Q: The target is a NIF3 family protein, the NGG1p interacting factor NIF3 from Gammaproteobacteria, possibly one domain of it. Its sequence is MRLAPVYRVTVFVPPAHVDALLASIAAVDDLAMGGYSEAMWISPGVTEQFRPGIDAHPTLGTRGELSRADSVRIEFALPRDPARLERLLRDGIHAHHPWEVPAVFVDESMFPLPDAAP
The binder is a nanobody, numbered sequentially along its chain, and it starts as QVQLQESGGGLVQAGSSLRLACAATGSSLSTYLVGWYRQAPGKQRGMVAIILTDGRAIYADSVKGRFTISRDNAKNTVYLQMNSLKPEDTATYYCHALKKLKYPFGGDAPQYWGQGTQVTVSS

The predicted pose of the binder on its target:
């Protein structure tokens, strides 16, 4: 087993939009790594919390009040290729995400792969 | 509320062309991100193409160069032109409309799905 350099991508999305977002990611990048493709971790049961400011235009919640809503956390890894990451973020996530500015995090990390055959 | 109706599916031979239409009633599609998705039996629904409100199109790698998505706001209709059809394109094709929220927190964006139209490509 070896550790390969990857980007670890985390996306938060409302539950009603999970299926469309997963389909968009997979259509743009197959996330192929170590003999598998489309490997993603999908965590339901996430609660997001926020307080809309007085100048906000909330679709959920009331200005000045703490609000909570259901969310889903989607995680996956892809090889550390900046151009590939940029395309996936632009075309697979941002374009289809229900928010104009989605909650997306990218970390540099390591991912286990089988040793290369001699 | 938006209602979406797909049309233009059918049975064709490989190499043929089809044009799908997604016609909307109830609201204008001009403010919506509109997409085509497809699902074959036993498979997950996959994105085929989407067209943004500014006219930019995004395609799945499997259809690039063969399919073209377009928008006709006067007819409140989005089209999918499918050329050089292959048997692996066989699926039910669904129209999806999403109105993105401007602000980055809370609430579900309005979204709608059509009932689907069948495309079958024989070898």
């Amino acid at each position: 087993m070896r550790l390969a350099p990857v980007y670890r991508v985390t996306v938060f999305v409302p539950p009603a939009h999970v299926d469309a977002l997963l389909a968009s990611i997979a259509a743009v990048d197959d996330l192929a790594m170590g003999g598998y493709s489309e490997a993603m971790w999908i965590s339901p049961g996430v609660t997001e919390q926020f307080r809309p400011g007085i100048d906000a235009h909330p679709t959920l919640g009331t200005r000045g009040e703490l609000s909570r809503a259901d969310s889903v956390r989607i995680e996956f890894a892809l090889p550390r290729d900046p151009a590939r990451l940029e395309r996936l973020l632009r075309d697979g996530i941002h374009a289809h995400h229900p928010w104009e500015v989605p909650a997306v995090f990218v970390d540099e990390s390591m991912f286990p792969l089988p040793d290369a055959a001699p | 509320q938006v209602q979406l109706q797909e049309s233009g599916g059918g049975l064709v031979q490989a190499g043929s062309s089809l044009r799908l239409a997604c016609a909307a009633t109830g609201s204008s599609l001009s403010t919506y991100l509109v997409g085509w998705y497809r699902q074959a039996p036993g498979k997950q629904r996959g994105m085929v193409a989407i067209i943004l409100t500014d006219g930019r199109a995004i395609y799945a790698d499997s259809v690039k160069g063969r399919f073209t998505i377009s928008r006709d706001n006067a007819k409140n209709t989005v089209y999918l032109q499918m050329n050089s059809l292959k048997p692996e394109d066989t699926a039910t094709y669904y129209c999806h409309a999403l109105k993105k929220l401007k602000y980055p927190f809370g609430g579900d964006a309005p979204q709608y799905w059509g009932q689907g139209t069948q495309v079958t490509v024989s070898s």
Where do the two meet?

A: The modelled site combines two target helices, around Ala16 to Ala27 and Arg87 to His96, with strand residues such as Glu48 and Phe50 and loops that include His57, Thr59, Pro98, Trp99 and Glu100. It offers greasy patches, histidines and charges of both signs. The structures and the outcomes alike are computed, not measured, so every statement about binding here is a prediction.

Q: Trial 1 makes three mutations in the binder's CDR3: Leu98Asn, Gly106Gln and Asp108Leu. What do the old residues do?

A: Leu98 packs against target Pro98, Gly106 makes a backbone hydrogen bond to Glu48, and Asp108 only grazes Pro14, Ala16 and His17. With all three changed, predicted affinity falls steeply, and the working design stays as it is. The variant's placement is too uncertain to read new contacts. Swapping greasy Leu98 for polar asparagine probably costs packing on the proline, but the trial cannot separate the three.

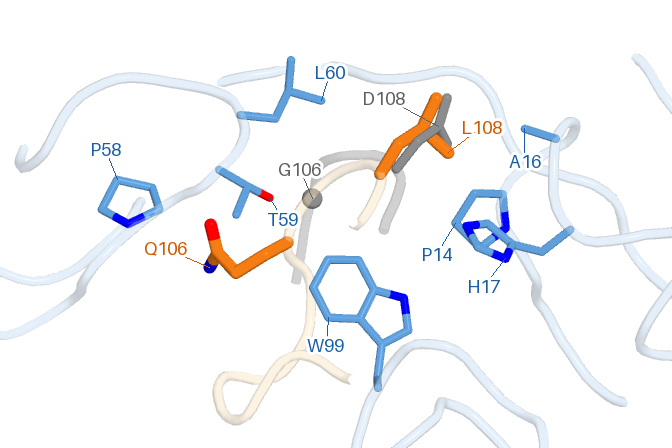
Gly106Gln and Asp108Leu near target residues Ala16, Thr59 and Trp99, with old side chains gray, new ones orange and the target's residues blue. In every panel, a dashed line is a polar contact in that particular model; some don't hold up in repeat predictions, and the text doesn't count them.

Q: Trial 2 is a single CDR2 mutation, Arg56Ser. What is Arg56 doing?

A: It forms a salt bridge with target Asp91 and lies along Arg90, a neighbour of like charge. Predicted affinity falls with serine there, so Arg56 is kept. The model gives no dependable pose for the variant. The likely reason is charge: serine is neutral and cannot replace the salt bridge to Asp91.

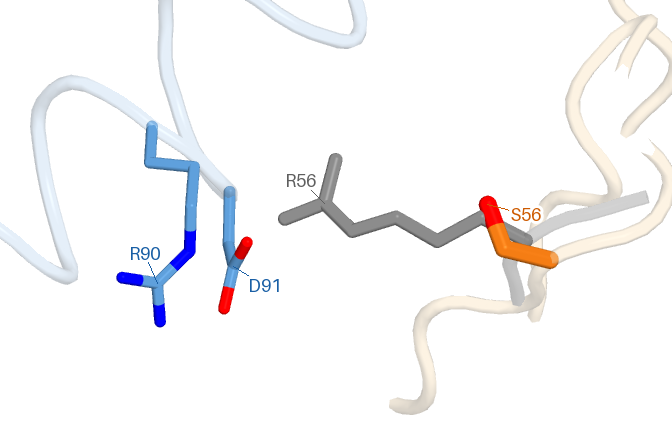
Arg56Ser beside target residues Arg90 and Asp91.

Q: Trial 3 stays in CDR2 with Leu52Tyr. Is Leu52 an important contact?

A: In the starting model it merely brushes target Ala95. Even so, predicted affinity falls sharply with tyrosine, and the working design is unchanged. The new side chain's position is not reliably modelled, so the contacts do not explain the drop. Tyrosine's greater bulk may be hard to fit at this spot.

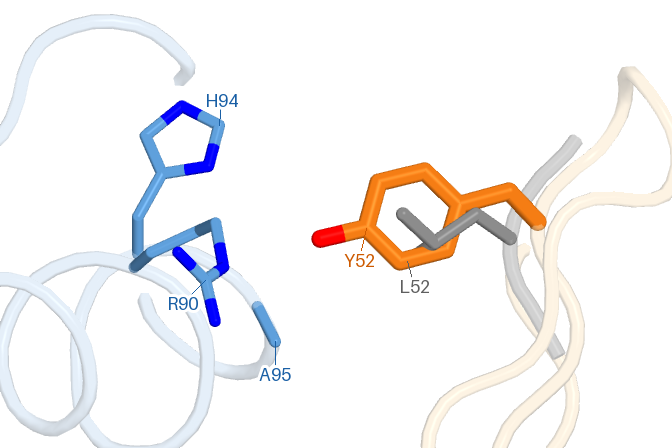
Leu52Tyr near target residues Arg90, His94 and Ala95.

Q: Trial 4 combines Ile50Trp in CDR2 with Lys100Asp and Tyr103Arg in CDR3. What is being replaced?

A: Ile50 packs on target Ala95. The Lys100 side chain hydrogen-bonds to the backbone of His94 and lies against Pro98 and Glu100, while Tyr103 packs on His57 and hydrogen-bonds to it. Predicted affinity falls by a large margin, and none of the three is adopted. No trustworthy new contacts emerge. Lys100Asp puts a negative charge near the target's Glu100, which plausibly hurts, though the blame cannot be divided among the three.

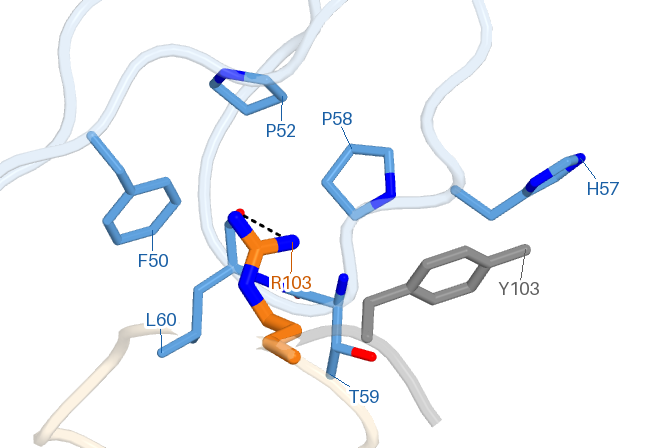
Tyr103Arg near target residues Phe50, His57 and Thr59.

Q: Trial 5 is a small change in CDR3, Ala109Val. What does Ala109 contribute?

A: Its backbone hydrogen-bonds to target His17, and its small side chain sits against Pro98. With valine, predicted affinity falls, so alanine remains. The pose is again too uncertain for contacts to be compared. Valine is bulkier, and crowding in a snug spot is a reasonable guess.

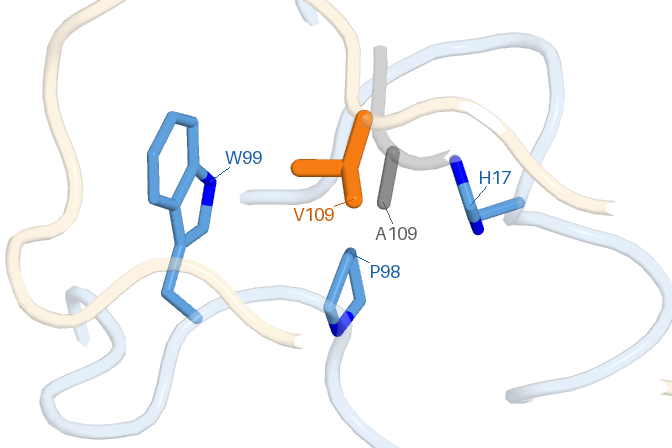
Ala109Val near target residues His17, Pro98 and Trp99.

Q: Trial 6 is Pro104Thr, also in CDR3. What does the proline touch?

A: Very little: it skims target Trp99 and Val101. Predicted affinity rises with threonine, and the mutation joins the working design. Thr104 itself still only skims Trp99. The one recorded gain is elsewhere, where the binder's Leu52 now packs on Ala95. These contacts do not really explain the improvement.

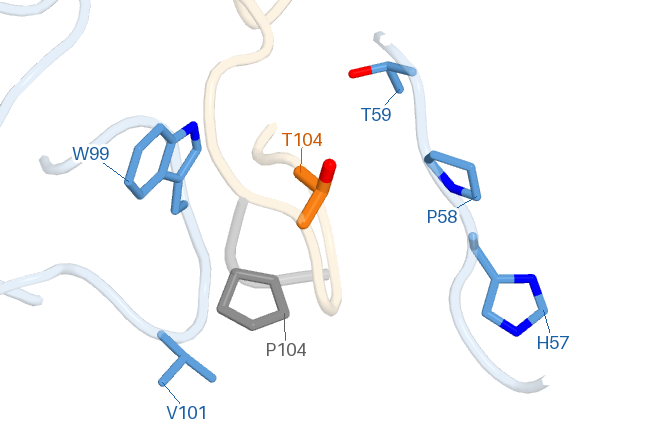
Pro104Thr near target residues His57, Trp99 and Val101.

Q: Trial 7 adds three mutations to that design: Leu33Asn in CDR1, and Leu101Asn and Gln111His in CDR3. What are the old contacts?

A: Leu33 packs on target His96. Leu101 packs on Thr59 and Trp99, and its backbone pairs with Pro98 and Glu100. Gln111 packs on His17, and its side chain hydrogen-bonds to the backbone of Ala16. Predicted affinity rises strongly, and all three are carried forward. Asn33 now hydrogen-bonds to the backbone of Ala95, Asn101 hydrogen-bonds to Thr59 while keeping its backbone pairing, and His111 packs on Ala16 and His17. The polar asparagines probably help by adding hydrogen bonds that leucine cannot make, but the gain belongs to the group.

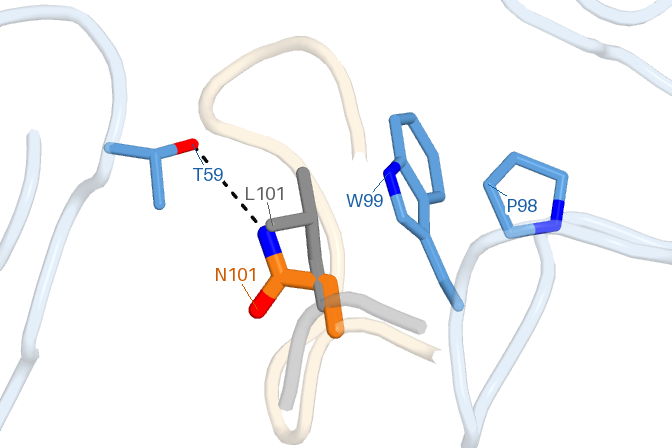
Leu101Asn near target residues Thr59, Pro98 and Trp99.

Q: Trial 8 brings Ile50Val in CDR2, and Gly107Arg and His111Phe in CDR3. Where do these positions stand now?

A: Ile50 packs on target His96, the backbone of Gly107 hydrogen-bonds to Trp99, and His111 packs on Ala16 and His17. Predicted affinity rises again, and the working design takes on all three. Val50 and Phe111 keep their predecessors' contacts. Arg107 packs on Pro14 and Leu60, forms a salt bridge with Glu48, and hydrogen-bonds to Thr59 and to the backbone of Asp70. A side chain at 107 can reach partners that glycine cannot, which may contribute, though the three are not tested apart.

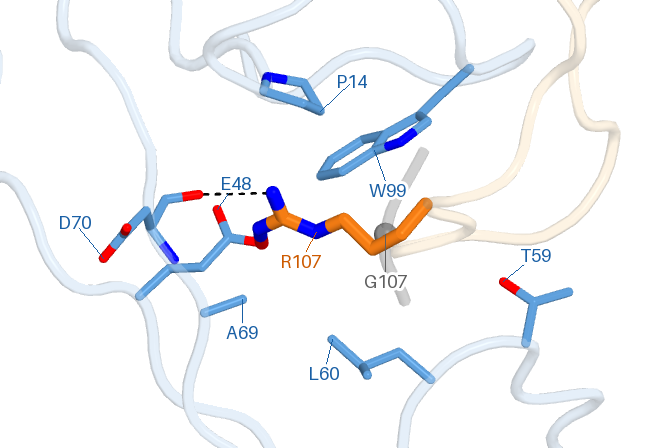
Gly107Arg near target residues Glu48, Leu60 and Asp70.

Q: Trial 9 tries Arg56Ile in CDR2, with Asn101Lys and Phe105Arg in CDR3. What is at stake?

A: Arg56 still has its salt bridge with target Asp91, the backbone of Asn101 pairs with Pro98 and Glu100, and Phe105 packs on Glu48 and Phe50. Predicted affinity falls, and the mutations are dropped. Ile56 settles on no steady partner, Lys101 keeps the backbone pairing, and Arg105 retains only Phe50. Tyr103 also loses its packing on His57. Losing the charge pair with Asp91 is a likely factor, in line with Arg56Ser, but the other two changes may matter as well.

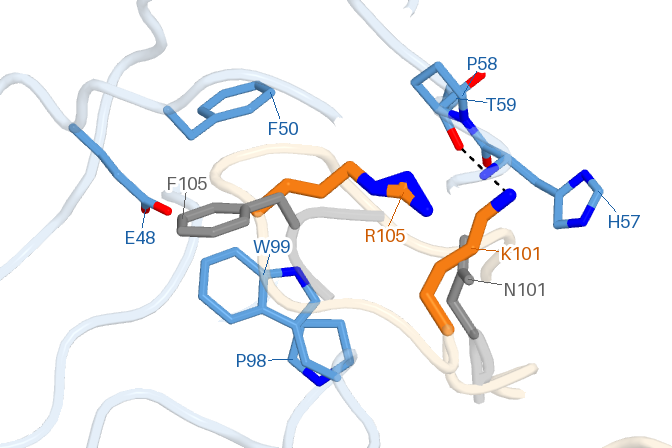
Phe105Arg and Asn101Lys near target residues Glu48, Phe50 and Trp99.

Q: Trial 10 changes three CDR3 residues: Leu98Asn, Tyr103His and Arg107Val. What does each hold?

A: Leu98 packs on target His96 and Pro98, Tyr103 packs on His57, and Arg107 has the contacts gained in trial 8. Predicted affinity falls heavily, so the working design stands. Asn98 only grazes the residues around His96 to Pro98, His103 shifts to Ala56, and Val107 packs on Pro58 and Thr59 without the salt bridge. Lost greasy packing at 98 is a plausible cause, one among several.

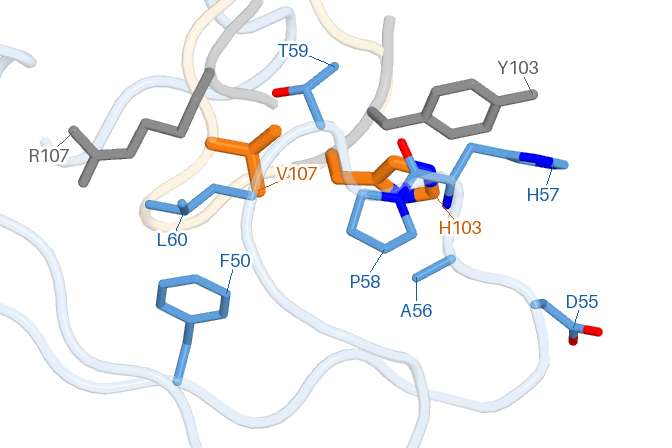
Arg107Val and Tyr103His near target residues Phe50, Ala56, His57 and Thr59.

Q: Trial 11 returns three positions to their starting residues: Asn33Leu, Val50Ile and Arg107Gly. What would be given up?

A: Asn33 offers its hydrogen bond to the backbone of target Ala95, Val50 packs on His96, and Arg107 holds Glu48 and its neighbours. Predicted affinity falls far, and the reversions are not kept. Leu33 and Ile50 now barely meet Ala95 and His96, and Gly107 is left with a backbone hydrogen bond to Trp99. The binder's Asp61 also loses its backbone pairing with Ala27. The missing Asn33 hydrogen bond probably contributes, but the trial does not isolate it.

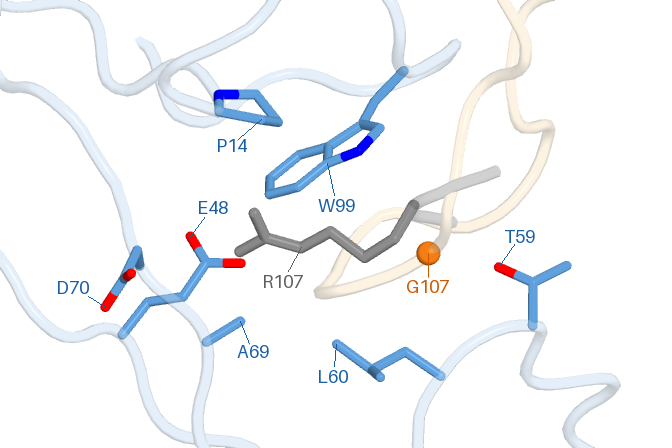
Arg107Gly near target residues Glu48, Leu60 and Asp70.

Q: Trial 12 tests Ile58Leu in CDR2 with Leu98Ala and Phe105Trp in CDR3. These all swap one nonpolar side chain for another. What do the originals touch?

A: Ile58 packs on target Asp91, Leu98 on His96 and Pro98, and Phe105 on Glu48 and Phe50. Predicted affinity falls by a wide margin, and the working design is untouched. The variant's pose is not settled enough to show what replaces those contacts. Alanine's smaller surface at 98 may leave the packing there thin, but the drop is shared among three changes.

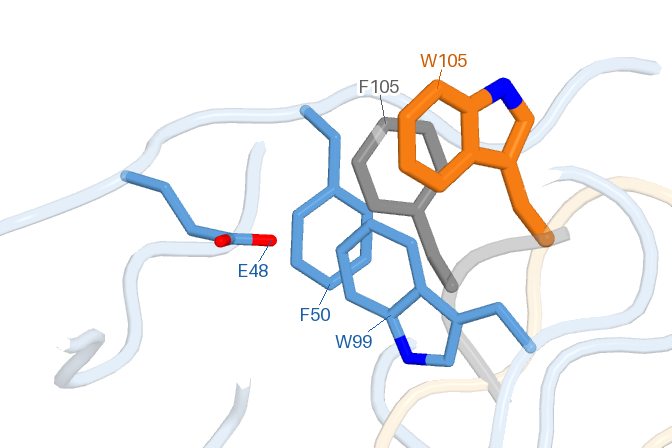
Phe105Trp near target residues Glu48, Phe50 and Trp99.

Q: Trial 13 is Tyr103Asp alone, which trades an aromatic ring for a negative charge. What happens around target His57?

A: Tyr103 packs on that histidine. Predicted affinity holds level, so tyrosine stays. Asp103 still packs on His57 and hydrogen-bonds to both its side chain and its backbone, while the binder's Phe105 moves from Phe50 to Val101. The new hydrogen bonds may offset the lost ring and the shifted phenylalanine.

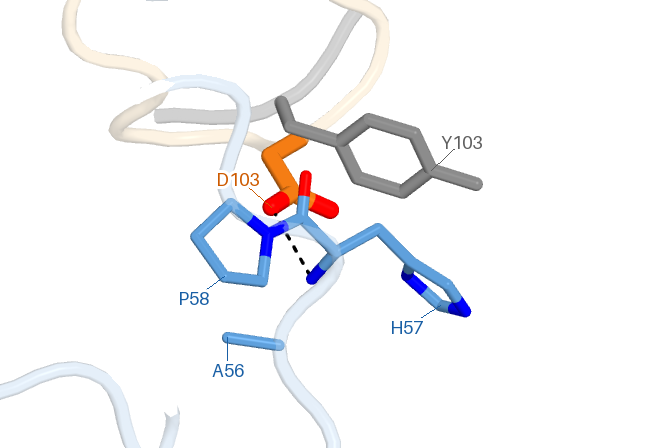
Tyr103Asp near target residues Ala56, His57 and Pro58.

Q: Trial 14 is Arg107Asn alone. Does the salt bridge to target Glu48 matter?

A: Asparagine cannot form it, nor does it keep the packing on Pro14 and Leu60. Yet predicted affinity stays about where it was, and arginine is retained. Asn107 packs on Pro58, hydrogen-bonds to Thr59, and regains the backbone hydrogen bond to Trp99. Its polar side chain apparently makes up for the lost charge pair.

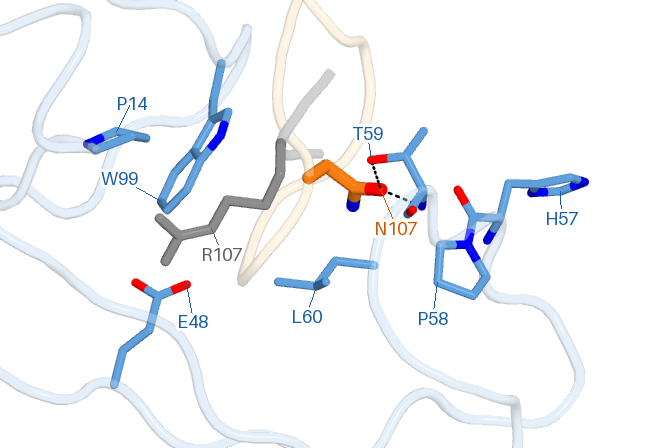
Arg107Asn near target residues Glu48, Thr59, Leu60 and Trp99.

Q: Trial 15 alters three CDR3 residues: the binder's own His96 to leucine (His96Leu), plus Phe105Tyr and Gly106Ile. What do they do beforehand?

A: The binder's His96 only brushes target Ala20, Phe105 packs on Glu48 and Phe50, and the backbone of Gly106 hydrogen-bonds to Trp99. Predicted affinity falls steeply, and nothing is adopted. Leu96 still only brushes Ala20, Tyr105 keeps Phe50 but not Glu48, and Ile106 adds packing on His57 while keeping its backbone bond. Asp61 loses its pairing with Ala27. These modest shifts do not account for so large a drop.

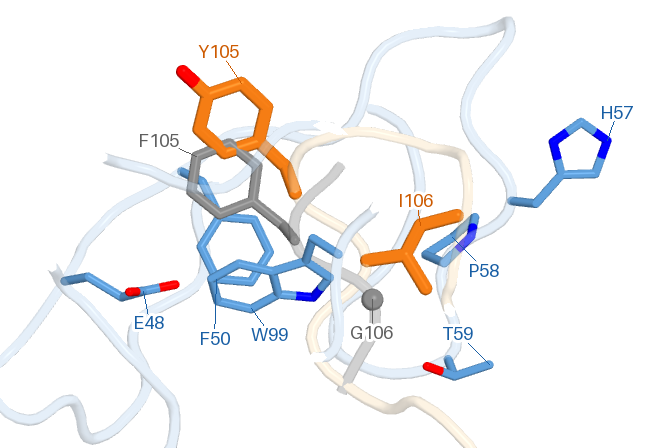
Gly106Ile and Phe105Tyr near target residues Glu48, Phe50, His57 and Trp99.

Q: Trial 16 is Leu98Phe alone, another greasy side chain at a position already seen in groups. What does leucine hold?

A: It packs on target His96 and Pro98. Predicted affinity falls sharply with phenylalanine, so leucine stays. Phe98 keeps His96 but loses Pro98, and the hydrogen bonds from Asn33 to Ala95 and from Tyr37 to Ser24 disappear too. The larger ring probably fits poorly and disturbs its surroundings.

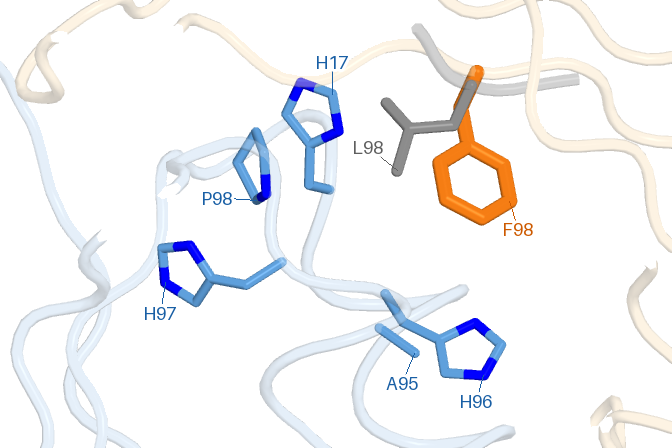
Leu98Phe near target residues Ala95, His96 and Pro98.

Q: Which design stands at the end?

A: The one reached in trial 8, which carries Leu33Asn, Ile50Val, Leu101Asn, Pro104Thr, Gly107Arg and Gln111Phe relative to the start. Its predicted affinity is far above the starting design's, and its interface is modelled with confidence. The sequence is QVQLQESGGGLVQAGSSLRLACAATGSSLSTYNVGWYRQAPGKQRGMVAVILTDGRAIYADSVKGRFTISRDNAKNTVYLQMNSLKPEDTATYYCHALKKNKYTFGRDAPFYWGQGTQVTVSS

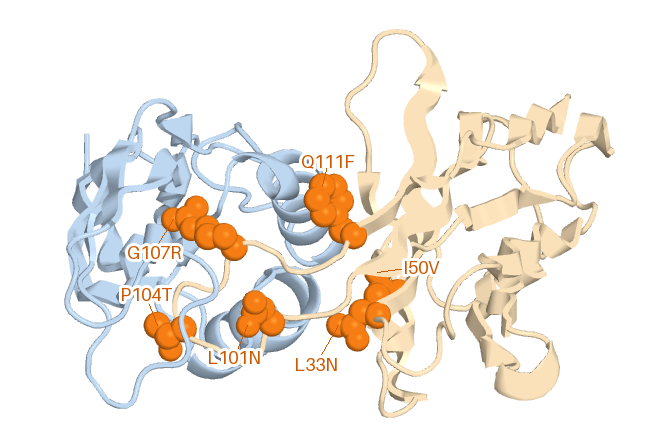
The whole final complex, target pale blue and binder pale orange, with the side chains that differ from the start as orange spheres.

Q: What, then, does this target want from a binder?

A: The predictions favor leucine at 98, packed on target His96 and Pro98. Phenylalanine alone is costly there, and asparagine and alanine appear only in groups that fall. They also favor a positive charge at 56 to meet Asp91, since serine alone lowers predicted affinity. Position 52 should avoid tyrosine, and 109 should stay as small as alanine.

Some positions are more tolerant. At 107, arginine and asparagine do equally well, so polar reach seems to matter more than the salt bridge to Glu48. At 103, tyrosine and aspartate both suit His57. Threonine at 104 is favored over proline, for reasons the contacts leave open.

Other lessons are tentative because the changes came in groups. Asparagine at 33 and 101, valine at 50 and phenylalanine at 111 all arrived in improving sets. Phenylalanine at 105 and glycine at 106 are safest left alone, as every set that changed them fell. Lys100 also looks worth keeping, near the target's Glu100.